# Changing a minibinder against MepS, round by round

The target was murein DD-endopeptidase MepS, also called murein LD-carboxypeptidase.

Target sequence: MKAVDPQYVVTIARSWLGTPYHDQASLKGVGCDCLGLARGVWREVVGPEPFPIPPYSRDWGETGPREVLADGARRMMPEIATSDVVSGALVLFRMQPRAIAKHVGILTGPDQFLHAYERLGVIEEQITPPWRRRIAFAFLFPQR

Starting minibinder: MARFEGKLYRLDGLDDDQIDFIIDVLERLNTRRDVPFSPREKRNARAVLRQLYRLRRNPEFRRDARRAGQTRQFEVVISFLEEKVAQ

A model of the two together, with the target as the first chain:
């Protein structure tokens, strides 16, 4: 599976900067959450979304956590080792030690990434060692 | 050569544990969990606030944060920590 040119991914991802945060949204300049950002970039660089990522069941924590987001991404994107993360990669962060990896970001350079947070919208910031330690999974955007 | 090119920039005066704490604070903001800070968390918050106030007074840091698009994030974190320490 071939990967899209990283620079093209970065260019498209940065075009989302300043998009306001809106839960479950995916509309550039209007609203998105962290997953909605990744979905929007996918639509622009890869094409139509092939399948929705399965929703978390309401009881996912009661029956044991599953990496539903990583599993969904793995079905659509080539996975790379977290030590091999490069510009243009999609990363999933594990924000709590026992939680599933649900926070999504896109590397936009060797030391920078783009993501969305409540009250901040889509922002680009430095990927410090504490952020790097939280990377649980990484993927590349595939060519059609 | 750009300032950030090929380098990993760190917040001056904050160690990795303090940056880790800031990231946990951002996650609490993102999940809208309104949980009071424990006495230990308040002590950590006060220590982090002292370093953030130092950085905010530093003209070089302010310029770098502005160029990196991090000024708003920086102020949001400060305001949240101040609120939690005061509770």
């Amino acid at each position: 599976m071939k990967a899209v040119d990283p620079q093209y991914v970065v260019t498209i991802a940065r075009s989302w900067l300043g998009t306001p945060y809106h839960d479950q949204a995916s509309l550039k300049g209007v609203g998105c959450d962290c997953l909605g950002l990744a979905r929007g970039v996918w639509r622009e660089v890869v094409g139509p979304e092939p399948f929705p990522i399965p929703p978390y069941s309401r009881d996912w924590g009661e029956t044991g956590p599953r990496e539903v987001l990583a599993d969904g991404a793995r079905r659509m994107m080539p996975e790379i080792a977290t030590s091999d993360v490069v510009s243009g990669a999609l990363v999933l962060f594990r924000m709590q030690p026992r939680a599933i990896a649900k926070h999504v970001g896109i590397l936009t350079g060797p030391d920078q990434f783009l993501h969305a947070y409540e009250r901040l919208g889509v922002i680009e910031e430095q990927i410090t060692p504490p952020w790097r330690r939280r990377i649980a999974f990484a993927f590349l955007f595939p060519q059609r | 050569m750009a300032r950030f090119e090929g380098k990993l920039y760190r917040l001056d005066g904050l160690d990795d544990d303090q940056i880790d704490f800031i990231i946990d604070v951002l996650e609490r903001l993102n999940t809208r969990r309104d949980v009071p800070f424990s006495p230990r968390e308040k002590r950590n918050a006060r220590a982090v606030l002292r370093q953030l106030y130092r950085l905010r007074r530093n003209p070089e840091f302010r310029r770098d944060a502005r160029r990196a698009g991090q000024t708003r994030q920086f102020e949001v974190v400060i305001s949240f920590l101040e609120e939690k320490v005061a509770q």

All structures, gains, losses and ties described here were computed rather than measured.

Round 1. D24P was predicted to make the binder less potent than the starting design, which remained the template, the best design so far. Neither version had a reliable placement on the target, so contacts could not explain the result. Binder position 24 lay in helix 1, where proline, lacking a backbone amide hydrogen, may have disturbed the helix.

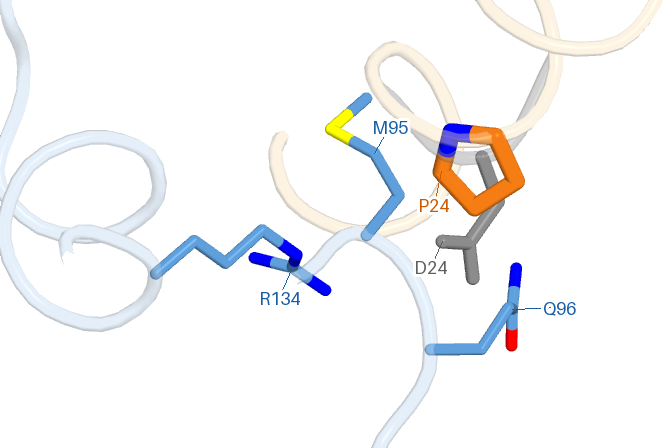
D24P with target M95, Q96 and R134, showing the old side chain in gray, the new one in orange and target residues in blue. The close-ups each come from a single predicted structure, whose polar contacts are dashed; a bond that most other predictions lack is treated as absent in the text.

Round 2. For D20W, the prediction was weaker binding than the template's, and the change was dropped. It replaced a small acid on binder helix 1 with a bulky aromatic ring, but the binding position was uncertain both before and after, leaving no contacts to compare.

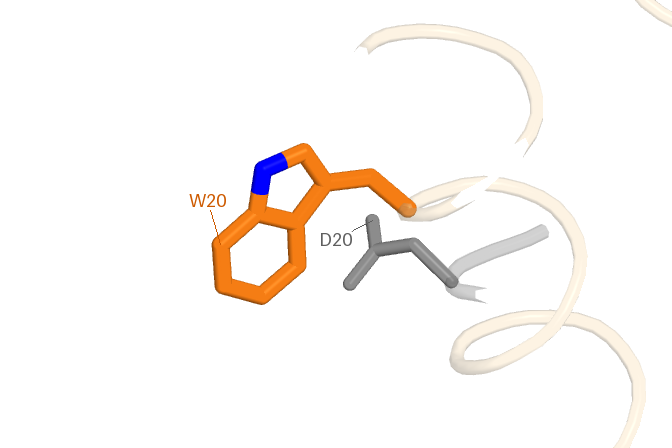
D20W, with the old binder laid onto the new pose and no target residue near enough to draw.

Round 3. With I23W/E27L/N30F in place, the binder was expected to underperform the template, which was kept. Adding hydrophobic bulk along helix 1 produced no dependable pose, and the effects of the three changes could not be separated.

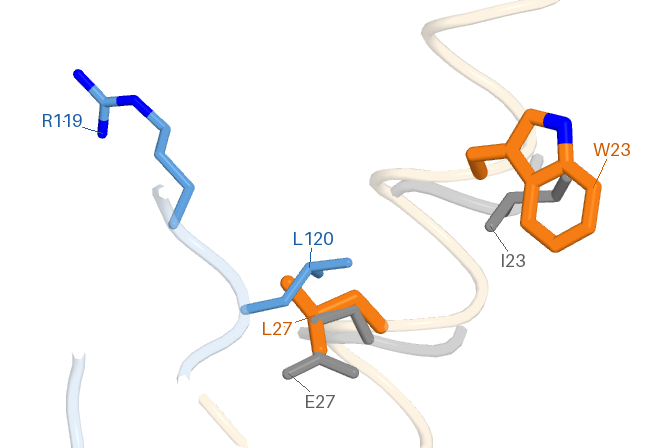
I23W and E27L with target R119 and L120, the old binder laid onto the new pose.

Round 4. L8A made the binder more potent in the prediction and was carried forward. The complex now had a credible pose, yet A8, in binder strand 2, made no consistent contact with the target. The benefit may have been indirect, perhaps because a smaller side chain let the binder settle differently.

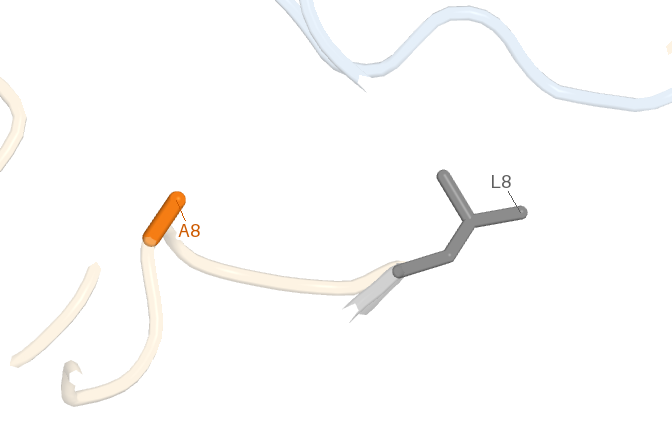
L8A, with the old binder overlaid on the new pose and no target residue within drawing range.

Round 5. The computed verdict on A8L/E27G/N30T was far weaker binding, so the template stood. On binder helix 1, E27 had rested against target M95, while N30 had contacted target Y117 and hydrogen-bonded to the backbone of target E118. The variant had no reliable pose. Losing those contacts or putting flexible glycine in a helix could have hurt, but so could undoing the previous round's change.

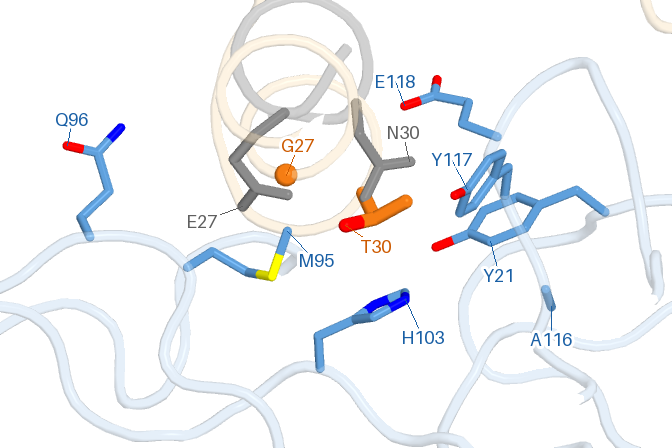
N30T and E27G among target residues including Y21, M95, Y117 and E118.

Round 6. Carrying E27W, the binder was predicted to outperform the template, and it took its place. Where the glutamate had met only target M95, the tryptophan lay against target M95, Q96, K102, H103 and Y117. Its broad ring probably suited this patch, where methionine, aromatic rings and the carbon stems of polar side chains offered surface to cover.

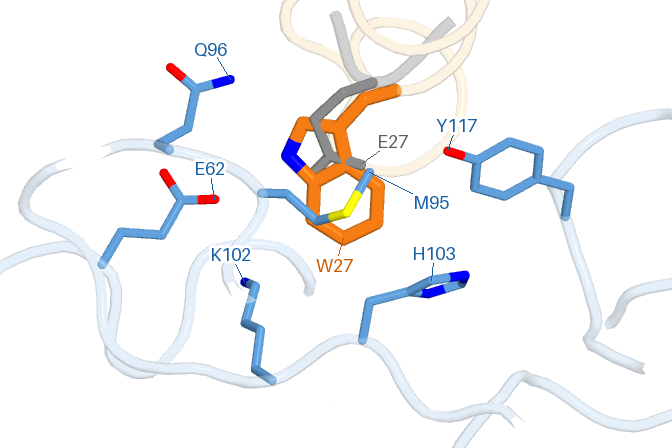
E27W with target E62, M95, Q96, K102, H103 and Y117.

Round 7. R32Q was predicted to leave the binder far less potent than the template and was not adopted. In a binder loop, R32 had formed a salt bridge with target E118 and leaned on target R58 despite their shared charge. Q32 only grazed target Q96. Binder N30 also lost its contacts with target Y117 and E118, and binder R33 lost a salt bridge to target E62 while approaching the like-charged target R119. A new contact between binder A8 and target Q126 apparently did not offset this disturbance.

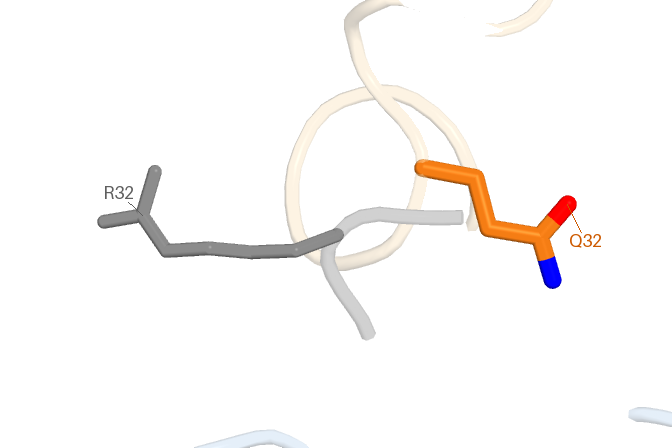
R32Q, with the old binder laid onto the new pose and no target residue close enough to show.

Round 8. For D24G, modelled binding fell far below that of the template, which was retained. Binder D24 had formed a salt bridge with target R134, and with glycine the placement became uncertain. Both substitutions tried here removed the charge and were poor helix formers, so either effect could have mattered.

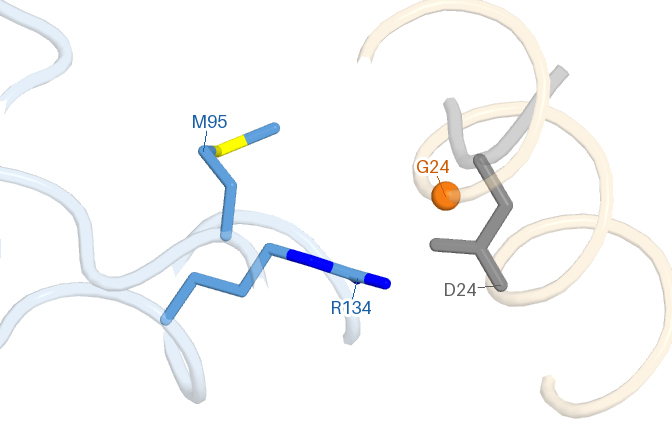
D24G with target M95 and R134.

Round 9. With D16S/L29D/V76K, the binder was expected to trail the template by a wide margin, and the set was discarded. On binder helix 1, D16 had touched target P129 and P130, and L29 had touched target R119. Binder V76, on helix 4, had met target L120. No trustworthy pose remained. Putting charges at two hydrophobic contacts was a plausible cause, though no change was isolated.

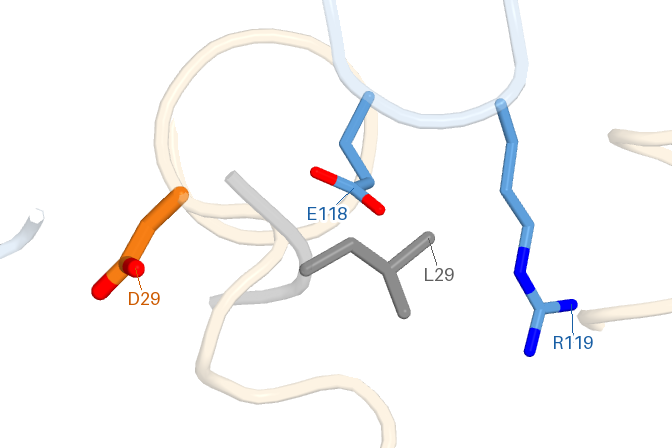
L29D with target E118 and R119, the variant laid onto the earlier design's pose.

Round 10. I19E/W27D/Q70L lowered predicted potency, leaving the template in place. Binder E19 kept the isoleucine's contacts with target T128 and P130 and added a hydrogen bond to T128. Binder D27 still touched target M95 and hydrogen-bonded to target Q96, but no longer reached K102, H103 or Y117. On binder helix 4, L70 lost the glutamine's faint contact with target I123 and E124. Binder G6, D16 and D20 lost contacts too. The new hydrogen bonds may have been worth less than the lost packing.

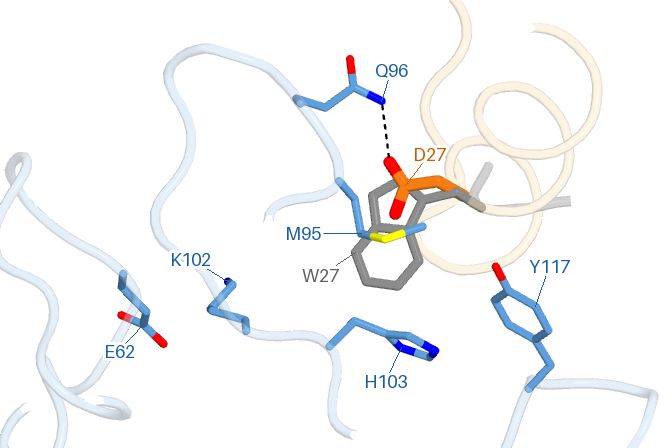
W27D with target E62, M95, Q96, K102, H103 and Y117.

Round 11. The prediction for A8E was much weaker binding than the template's, so alanine stayed. In this template, binder A8 sat against target E125, whereas E8 found no stable partner, possibly because the two acids repelled each other. Binder D16 gained a salt bridge with target R133, but binder G6, D16 and I19 lost contact with target Q112, P129 and T128, respectively.

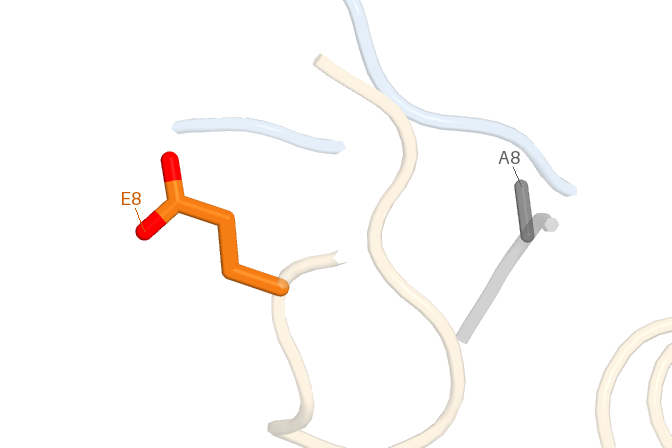
A8E, with the old binder overlaid on the new pose and no target residue near enough to draw.

Round 12. With R32F in place, the binder was computed to fall far short of the template, and the change was dropped. Phenylalanine could not reproduce the salt bridge from binder R32 to target E118, and the pose became unreliable. As in round 7, this template seemed to depend on the arginine.

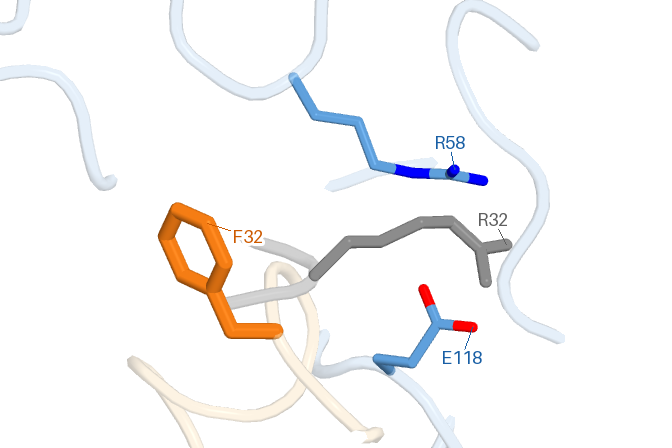
R32F with target R58 and E118, the variant laid onto the earlier design's pose.

Round 13. A2Y/Q18L/R32Q was predicted to make the binder far more potent, and the variant became the template. Binder positions 2, in strand 1, and 18, in helix 1, had no lasting target contact before or after, and Q32 gave up the arginine's contacts with target R58 and E118. The pose shifted: binder R33 switched its salt bridge from target E62 to E118, and binder Q70 gained a hydrogen bond to target E125. Binder G6 and A8 lost their contacts, while binder K7 approached the like-charged target R134. R33 may have taken over the role of R32. Since R32Q alone had fared badly, its effect seemed to depend on one or both companion changes, for reasons the contacts did not reveal.

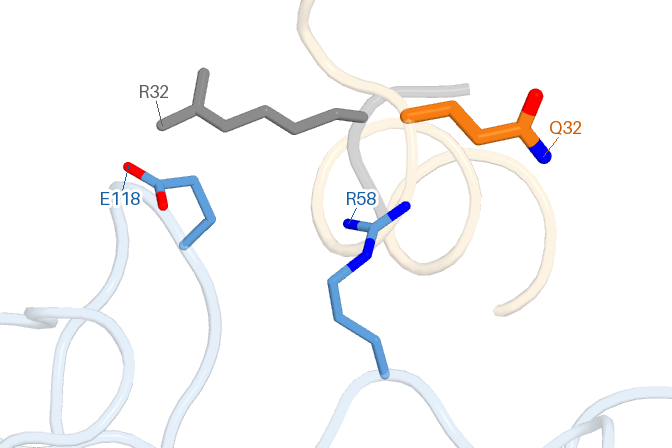
R32Q with target R58 and E118.

Round 14. For D20H, computed binding was weaker than the template's, and aspartate was kept. Both residues lay against target P130, but the salt bridges from binder D20 to target R133 and R134 became hydrogen bonds. A mostly neutral histidine probably complemented the paired arginines less well, even though binder K7 no longer sat close to target R134.

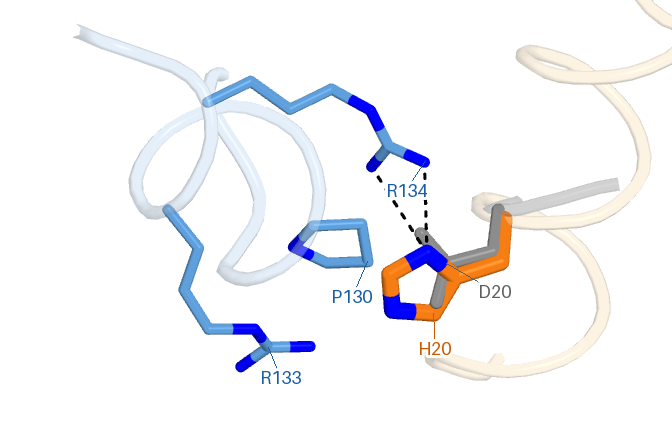
D20H with target P130, R133 and R134.

Round 15. With R67K, the binder was expected to roughly match the template, which stayed unchanged. On binder helix 3, arginine and lysine alike only brushed target Q126, so this swap of positive side chains probably had little to alter.

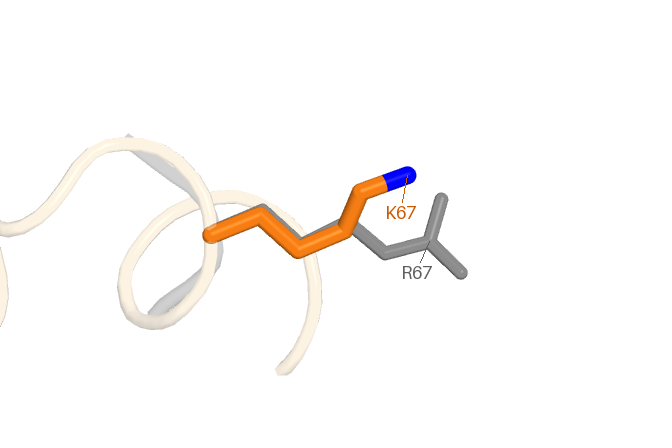
R67K, with no target residue close enough to draw.

Round 16. V76D was predicted to render the binder far less potent than the template and was discarded. Binder V76 had nestled against target R119 and L120, while the aspartate variant had no dependable placement. Despite the nearby arginine, this spot seemed to favor a nonpolar side chain, consistent with the V76K-containing variant of round 9.

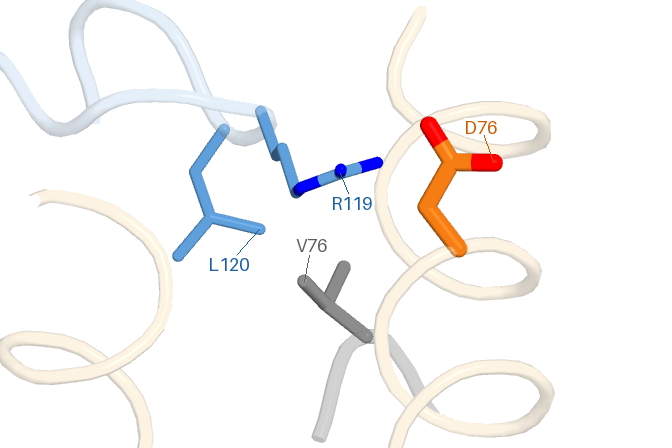
V76D with target R119 and L120.

The best design overall came from round 13. It carried A2Y/L8A/Q18L/E27W/R32Q, had a confidently modelled interface and was predicted to bind far better than the start.

Final minibinder: MYRFEGKAYRLDGLDDDLIDFIIDVLWRLNTQRDVPFSPREKRNARAVLRQLYRLRRNPEFRRDARRAGQTRQFEVVISFLEEKVAQ

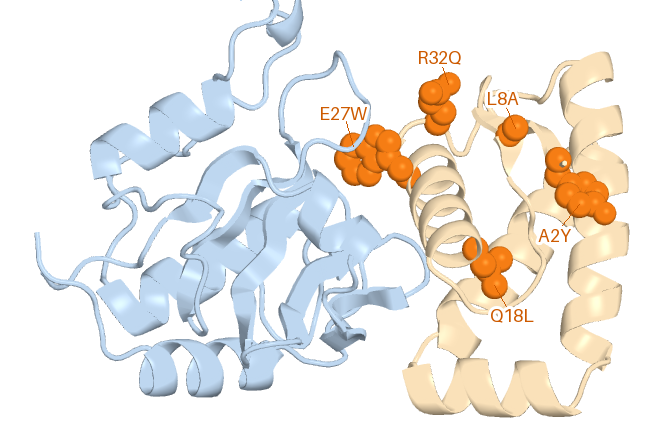
The whole final complex, with the target pale blue, the binder pale orange and side chains that differ from the start as orange spheres.

For this target, the predictions favored an interface carried by binder helices 1 and 4. The clearest preferences were for aspartate at binder positions 20 and 24, facing the target's R133 and R134 patch, a large aromatic at 27 against target M95, Q96, H103 and Y117, and a nonpolar side chain at 76 against target R119 and L120.

Other contacts in the final model were never tested singly. Hydrophobic binder I19, I23, L26 and L29 covered the target around P130 and from Y117 to R119. Binder N30 hydrogen-bonded to target Y21 and the E118 backbone, and binder Q70 and Q73 to target E125. Binder R33 and E83 formed salt bridges with target E118 and R119, respectively.

The predictions disfavored proline or glycine at binder position 24, tryptophan or histidine at 20, charge at 76, and leucine or glutamate in place of alanine at 8. They supported replacing binder R32 only alongside A2Y/Q18L, in a pose where binder R33 paired with target E118.